# Shaping a minibinder for stage II sporulation protein E

An arginine on a loop of the target sits paired with glutamates from the binder's first helix. It marks a site made largely of loops on stage II sporulation protein E from Chloroflexota, whose sequence here may be a single domain.

Target sequence: MAALRHGIAHRPKRGEQVSGDAYVIAEADGAVTIGLVDGLGSGEAAAEASRRAVRCITLNSTADLRELVTRCHEELRGTRGAVMALLRINPKAETVSFVGVGNIGIYAWSAEPIRPVSRGGIVGHYRLPALREFTYHYTPGDLFVLYSDGVADGLIADKDLPALGRIDPQAMADIIAQRYGVEHDDVTVITVC

Starting minibinder, 63 residues: SKKLSEEEKELVVKAYKILNKLIHKIFEDLLDKFDIEDKSILEKMYDSIPDKLEEEFEEYMKR

The two are predicted to dock like this:
């Protein structure tokens, strides 16, 4: 069984020293959990929210995805909050699961239709909305991208990306950030194949 | 009712994502521009609009 590979492109907006985005890739119990967190606002306050969320996800990485978001919601109280997306791939179980709150982008180039969507809301602020976990059949070779809102959705129509990503996820992530990332926002791209 | 093709389902997903991004942007701007002392208004807005949008999305995807 081939191990999952990933690529990460990650940089702050122009004029900032830290990104308000954070990410995590955690392996546990034969599954890989990928998280992308975008703290609301900019600079250090946003970065603190996203770091707290990533720490929570890391420390609880075997919990159900909805439970992870619920725990993050409590950990982010007192911050401006964050949006996040969690993707869990279990190659042996042939499953992929997703939970998203807010506007983190997700797309799949997959053998079977995989079309998860995020629920509106902000983690750590107000009442956490009802969460929906999407679960799909995973096929080896399925390719996923998670991206923060500093990345334009035009990447989905770029016909060259899927073939590249299946060979070199890091190169795919770098090209997405270069072509579709905007200077006035934090950029994070995570590719997984 | 008529069953949606896979292409039509892709369009519904795209529309949902655009609307969700717009709603989030408006909410984030309101949060930034107001010193929030009456959270009940923002809570009602962010609870009801995304819930309704998700309900309609799920109904379309079942077709």
């Amino acid at each position: 069984m081939a191990a999952l590979r990933h690529g990460i492109a990650h940089r702050p907006k122009r004029g900032e020293q830290v990104s308000g985005d954070a990410y995590v890739i955690a392996e546990a119990d034969g599954a890989v959990t990928i998280g992308l967190v975008d703290g609301l606002g900019s600079g250090e306050a946003a970065a603190e929210a996203s770091r707290r969320a990533v720490r929570c996800i890391t420390l609880n990485s075997t919990a159900d995805l909805r439970e992870l978001v619920t725990r993050c919601h409590e950990e982010l109280r007192g911050t401006r909050g964050a949006v996040m997306a969690l993707l869990r791939i279990n190659p042996k179980a042939e499953t992929v699961s997703f939970v998203g709150v807010g506007n983190i982008g997700i797309y799949a180039w997959s053998a079977e239709p995989i079309r998860p969507v995020s629920r509106g809301g902000i983690v750590g602020h107000y009442r956490l909305p009802a969460l929906r976990e999407f679960t799909y059949h995973y096929t080896p070779g399925d390719l996923f991208v998670l991206y923060s809102d500093g990345v334009a959705d035009g990447l989905i129509a770029d016909k060259d990306l899927p073939a590249l990503g299946r060979i070199d996820p890091q190169a795919m992530a770098d090209i997405i950030a270069q072509r579709y990332g905007v200077e006035h926002d934090d950029v994070t791209v995570i590719t997984v194949c | 009712s008529k069953k949606l093709s896979e292409e039509e389902k892709e369009l519904v997903v795209k529309a949902y994502k655009i609307l969700n991004k717009l709603i989030h942007k408006i909410f984030e701007d309101l949060l930034d521009k107001f010193d929030i002392e009456d959270k009940s208004i923002l809570e009602k807005m962010y609870d009801s609009i995304p819930d309704k949008l998700e309900e309609e999305f799920e109904e379309y995807m079942k077709r």

All structures and binding outcomes here are computational estimates, and none has been measured. Every replacement is made in the binder, and each design is compared with the baseline, the best design so far.

## P to A at position 50

What happens when helix 2 gives up a proline? Predicted binding is stronger, and this design becomes the baseline. Alanine rests against target G120 as proline does, while binder E43 gains contacts with target H125 and Y126, and binder K44 with Y126. Alanine probably allows a more regular helix while staying small enough to fit.

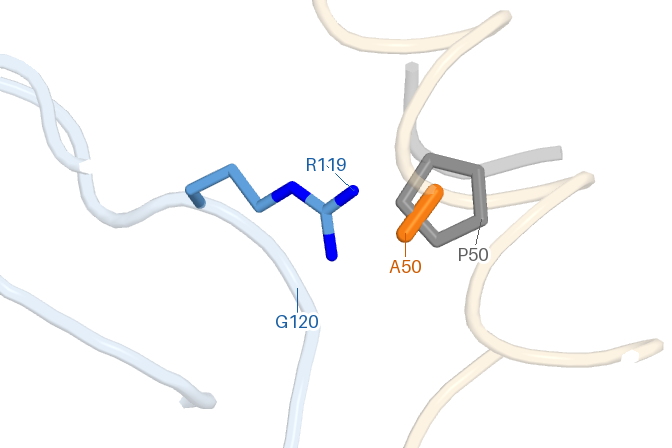
P to A at position 50 near target R119 and G120, with the old side chain gray, the new one orange and target residues blue. These views use one predicted model apiece and draw its polar contacts as dashes; only those that persist from model to model count as bonds in the text.

## E to D at position 54

Can a shorter acid serve here? This design is expected to be a weaker binder and is set aside. Aspartate keeps the contacts with target R119 and adds a salt bridge to R132, but binder D47 loses its bonds to target R119. That loss may outweigh the new charge pair.

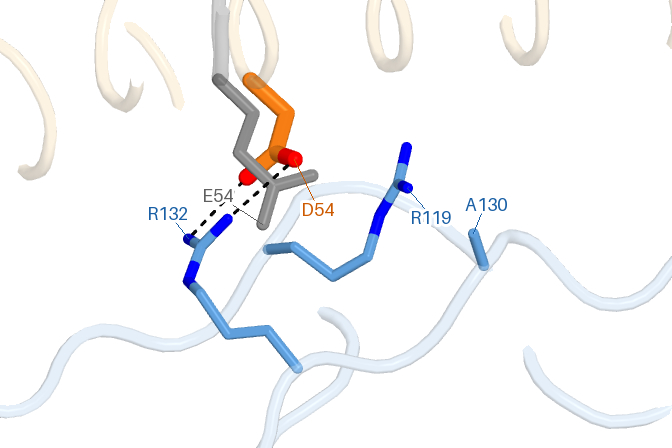
E to D at position 54, with target R119, A130 and R132.

## F to K at position 57

What if lysine replaces this ring in helix 2? Predicted binding is far weaker, so phenylalanine stays. The ring lies against target V117, whereas the variant cannot be placed reliably on the target. A charged side chain probably suits this nonpolar spot poorly.

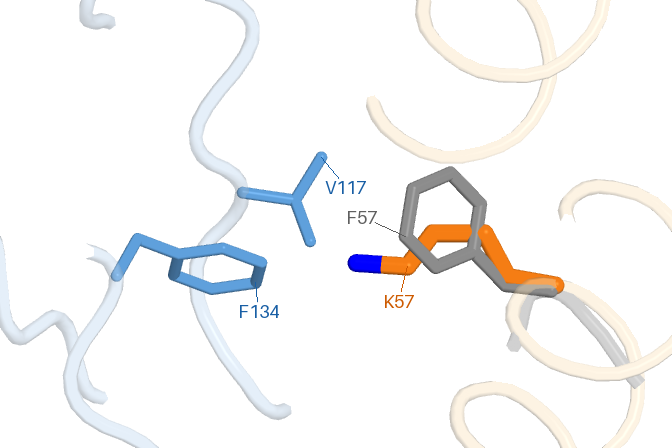
F to K at position 57, overlaid on the earlier pose, with target V117 and F134.

## Y to D at position 16, N to T at 20, L to F at 31, Y to H at 46

How do these replacements across both helices fare? They give a far weaker predicted binder and are dropped. In the baseline, binder Y16, N20 and Y46 hydrogen-bond to the target backbone at S118, G102 and G121 respectively, while binder L31 only grazes the target. Disturbing those bonds may be costly, but the variant has no dependable pose, and no single replacement can be blamed.

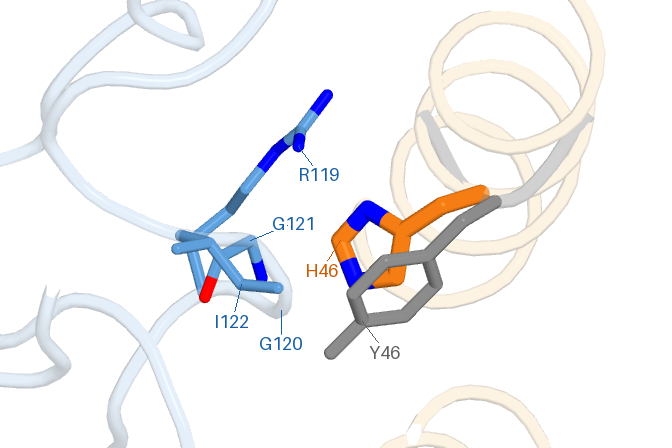
Y to H at position 46, overlaid on the earlier pose, with target R119 through I122.

## E to D at position 10, E to I at 43

What comes of shortening one acid and making another nonpolar? Predicted binding is stronger, and both replacements enter the baseline. Binder D10 keeps the salt bridge to target R115, which gains contacts with binder E6 and K9. Binder I43 gives up hydrogen bonds but still lies against target H125 and Y126. Isoleucine may suit those rings, though either replacement could be responsible.

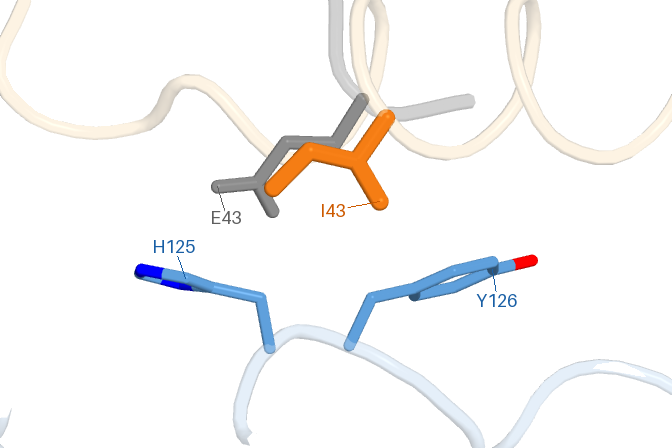
E to I at position 43, with target H125 and Y126.

## V to I at position 13, D to N at 47, A to E at 50, F to D at 57

Does the interface accept this redistribution of charge and bulk? Binding is predicted to be far weaker, and the baseline stands. No reliable pose emerges. The replacements enlarge a side chain beside target R115, remove an acid paired with R119, and put acids where nonpolar groups meet G120 and V117. Any could contribute.

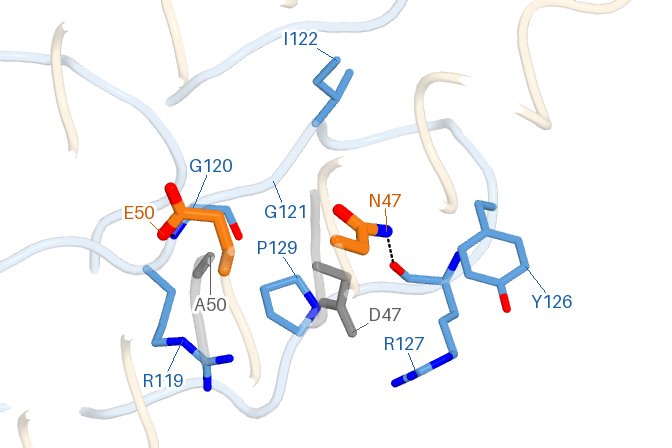
D to N at position 47 and A to E at 50, with target R119 through I122, Y126, R127 and P129.

## E to P at position 54, E to Q at 58

What if helix 2 sheds two negative charges? The expected result is a far weaker binder, so neither replacement is kept. Packing against target R119 and R132 persists, but glutamine cannot form the salt bridge to R132. Proline, lacking a backbone NH, may also distort the helix.

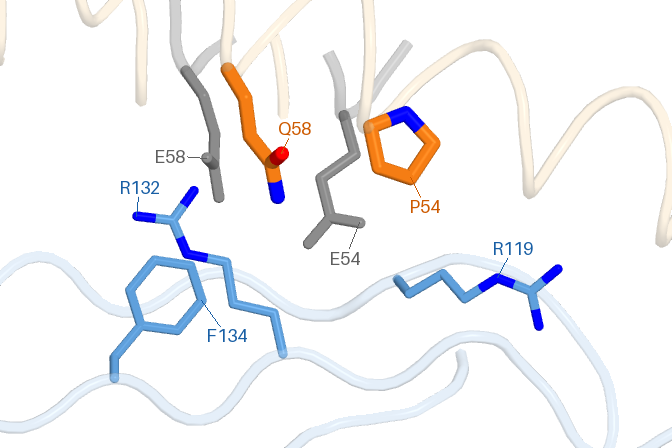
E to P at position 54 and E to Q at 58, with target R119, R132 and F134.

## E to Q at position 6, V to T at 13

Do neutral polar residues suit the start of helix 1? Predicted binding is weaker, and the pair is dropped. Both positions lose their hold on target R115, as do binder K9 and D10. A new salt bridge from binder D51 to target R127 apparently cannot compensate.

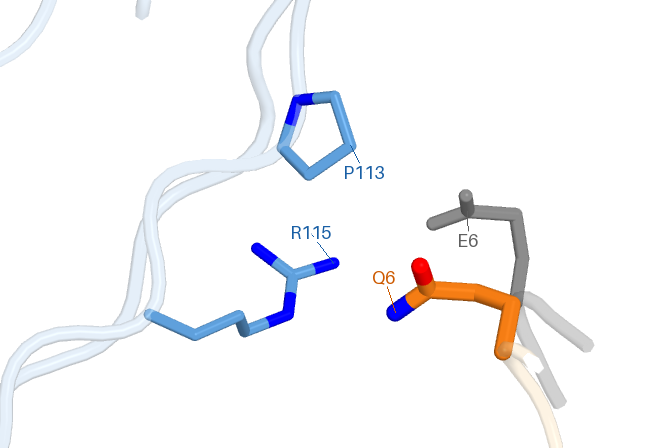
E to Q at position 6, with target P113 and R115.

## E to D at position 6, K to R at 21, Y to W at 46, A to D at 50

How do three conservative replacements and a new acid perform? Modelled binding is far weaker, leaving the baseline unchanged. Binder D6 and R21 preserve the salt bridges to target R115 and D153, and binder D50 bonds to the backbone of target G120. However, binder W46 lacks tyrosine's hydrogen bond to target G121, and binder N20 loses its bonds to target G102 and G120. Extra bulk may crowd the target's glycine loop.

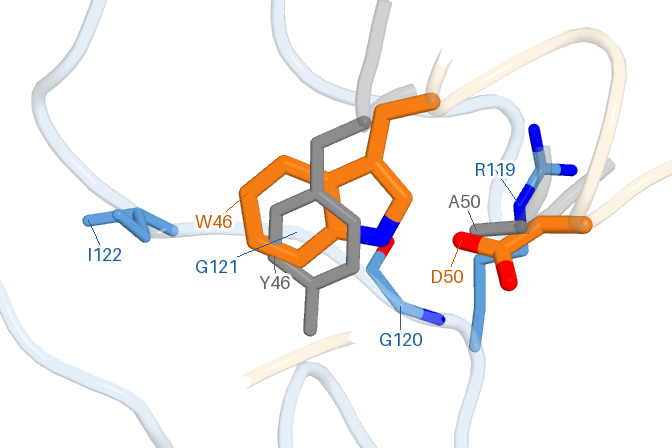
Y to W at position 46 and A to D at 50, with target R119 through I122.

## K to W at position 9, N to T at 20, K to Y at 44, D to Y at 47

What do three new aromatics and a threonine bring? This is a far weaker binder in the prediction, and it is discarded. Binder Y47 nestles against target G121, Y126 and P129, and binder Y44 still meets target Y126. But binder W9 loses touch with target R115, and threonine lacks asparagine's hydrogen bonds to target G102 and G120. These losses may outweigh the new packing.

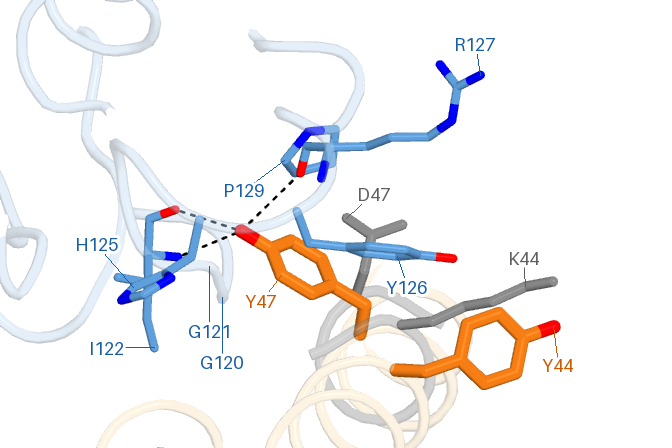
D to Y at position 47 and K to Y at 44, with target residues including G121, I122, Y126, R127 and P129.

## K to L at position 17, D to L at 51

Can leucine stand in for a charged residue on each helix? Predicted binding is far weaker, so both charges stay. Binder K17's hydrogen bond to the backbone of target I106 and its packing against V117 disappear, as does binder D51's salt bridge to target R119. Leucine's side chain can supply neither polar bond, a likely reason for the decline.

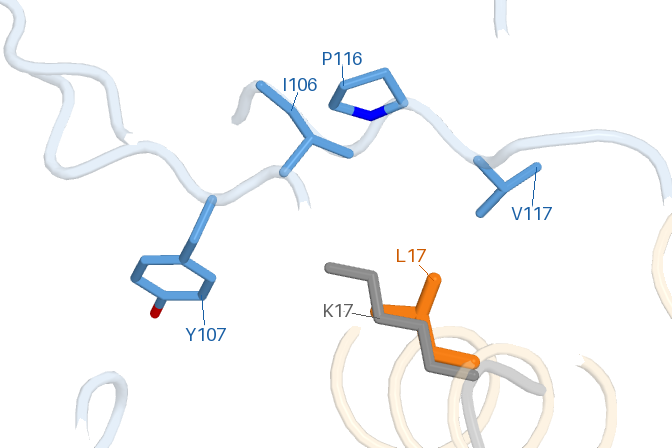
K to L at position 17, with target I106, Y107, P116 and V117.

## Y to F at position 16, H to Y at 24, I to N at 43, D to F at 51

What follows from reshuffling polar and nonpolar groups? The design is expected to bind far more weakly and is not kept. Its placement on the target is uncertain. It removes the hydroxyl available to target S118 and the acid paired with R119, and alters the side chains facing N103, H125 and Y126. These effects cannot be separated.

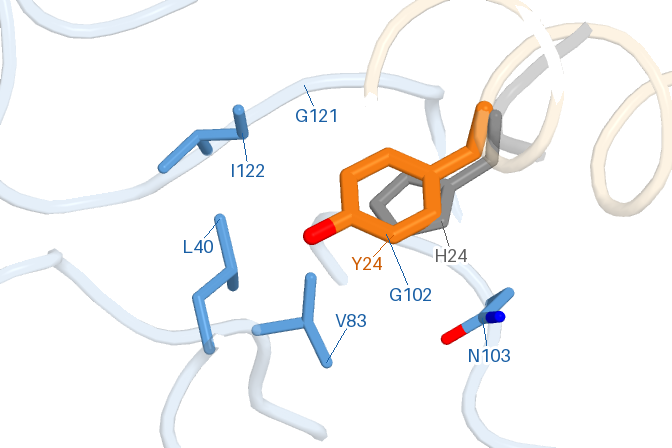
H to Y at position 24, overlaid on the earlier pose, with target residues including L40, V83 and N103.

## E to Q at position 6, K to Q at 17

Is glutamine a match for these charges in helix 1? Computed binding is far weaker, and the baseline holds. Binder Q6 touches target P113 instead of bonding to R115, while binder Q17 only brushes target I106 and V117. Glutamine seems to lack the charge or reach these contacts need.

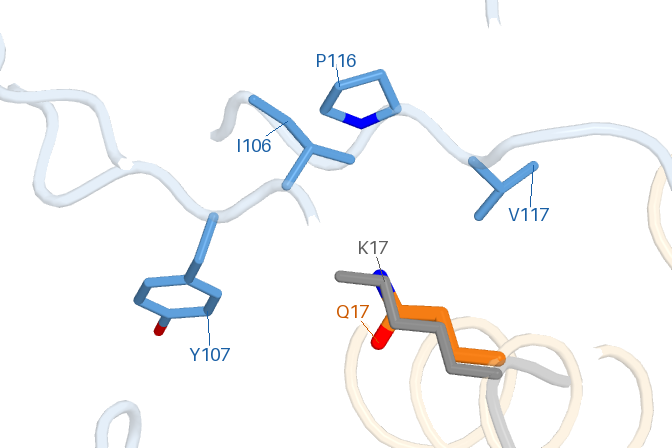
K to Q at position 17, with target I106, Y107, P116 and V117.

## K to L at position 44

Does leucine change matters at this point in helix 2? Predicted binding is about the same, and lysine stays. Packing against target Y126 gives way to a glancing contact with R127, suggesting that this position contributes little.

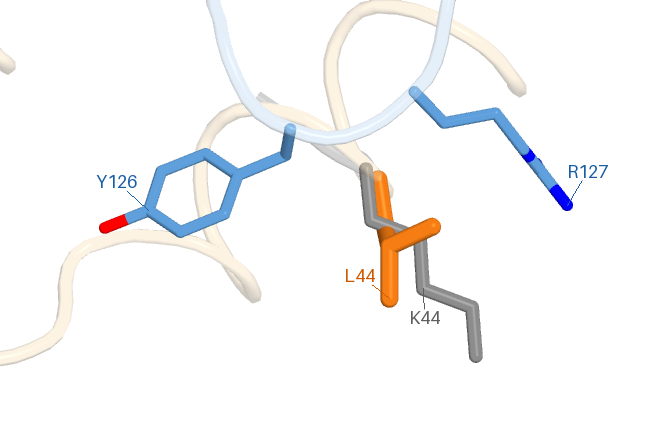
K to L at position 44, with target Y126 and R127.

## K to R at position 21, H to F at 24, D to Y at 47, E to F at 54

How does an arginine fare alongside three aromatics? Predicted binding is stronger, and all four join the baseline.

On helix 1, arginine keeps lysine's salt bridge to target D153, adds hydrogen bonds to the backbone of N103 and V151, and leans on Y147 and D149. Phenylalanine extends histidine's packing from target N103 to the nonpolar L40 and V83.

On helix 2, tyrosine trades aspartate's bonds to target R119 for packing along G121, Y126, R127 and P129, with hydrogen bonds to the backbone of I122 and R127. Binder F54 reaches beyond target R119 to V117, R132 and F134.

Broader packing probably helps, but no replacement can take sole credit. Binder R21 and Y47 each also appear in a far weaker predicted design, so the accompanying replacements matter.

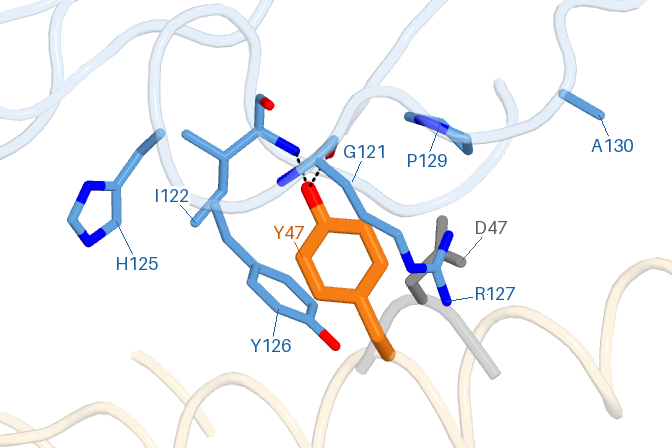
D to Y at position 47, with target residues including G121, I122, Y126, R127 and P129.

## E to D at position 55

Does shortening this acid in helix 2 matter? Expected binding is essentially unchanged, so glutamate remains. Neither side chain makes lasting contact with the target.

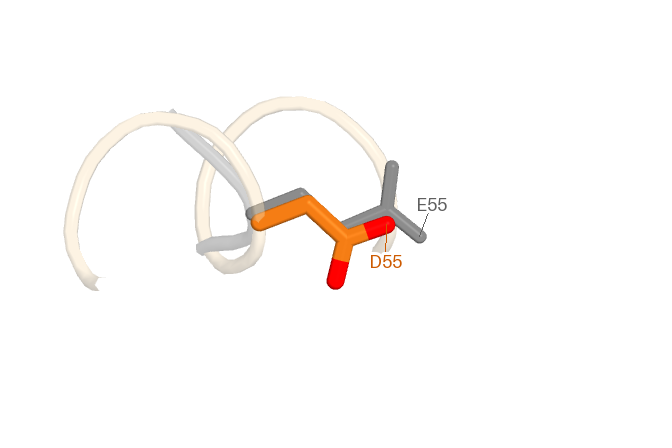
E to D at position 55, with no target residue close enough to draw.

## D to G at position 35

What does glycine do in the binder's loop? Predicted binding stays about level, and aspartate is retained. Neither residue engages the target. Elsewhere, binder R21 gains a hydrogen bond to the backbone of target D149, while binder F27 slips off target I122.

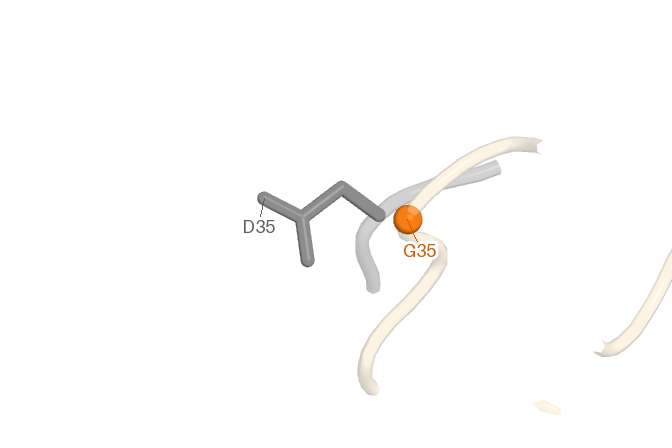
D to G at position 35, with no target residue near enough to show.

## D to A at position 32

What if helix 1 loses this acid? The design is expected to bind about as well, and the baseline is kept. Neither aspartate nor alanine holds a steady contact with the target here.

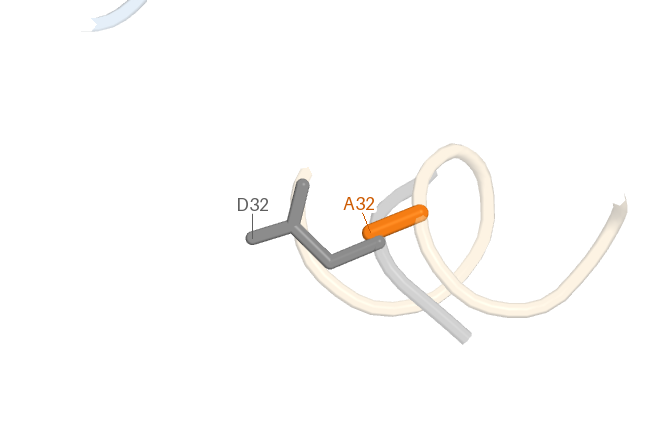
D to A at position 32, with no target residue within drawing range.

## What this target wants from a binder

The best design combines A50, D10 and I43 with R21, F24, Y47 and F54. It has a confidently modelled interface and is expected to be a far stronger binder than the start.

Final sequence: SKKLSEEEKDLVVKAYKILNRLIFKIFEDLLDKFDIEDKSILIKMYYSIADKLFEEFEEYMKR

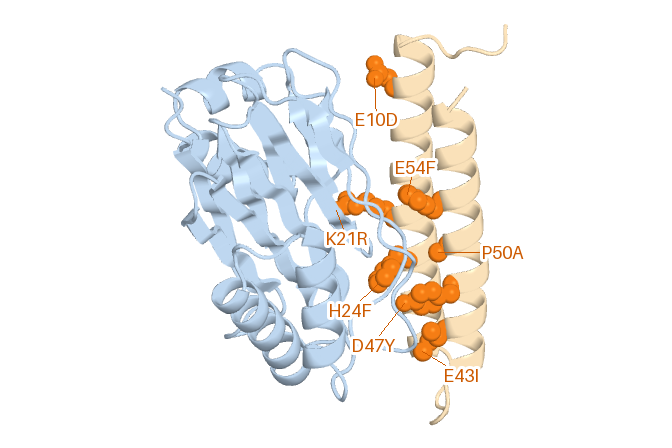
The final complex, with the target pale blue, the binder pale orange and side chains that differ from the start as orange spheres.

On helix 1, the predictions favor acids at positions 6 and 10 and valine at 13 around target R115. They also favor hydrogen-bond donors that reach the target's backbone, namely binder Y16, K17, N20 and R21, and a nonpolar ring at 24 facing target L40 and V83.

On helix 2, they favor isoleucine at 43, tyrosines at 46 and 47, and a small alanine at 50 along the target loop from G120 to P129. Phenylalanines at 54 and 57 cover target V117, while acids at 51 and 58 pair with target arginines. Among these choices, only binder A50 and F57 are supported by single replacements. The rest are inferred from combinations and contacts.

The predictions argue against a charge at position 57, proline in helix 2 and, less certainly, larger acidic residues at 50. They also disfavor designs that strip away the partners of target R115 or the hydrogen bonds to the target's backbone.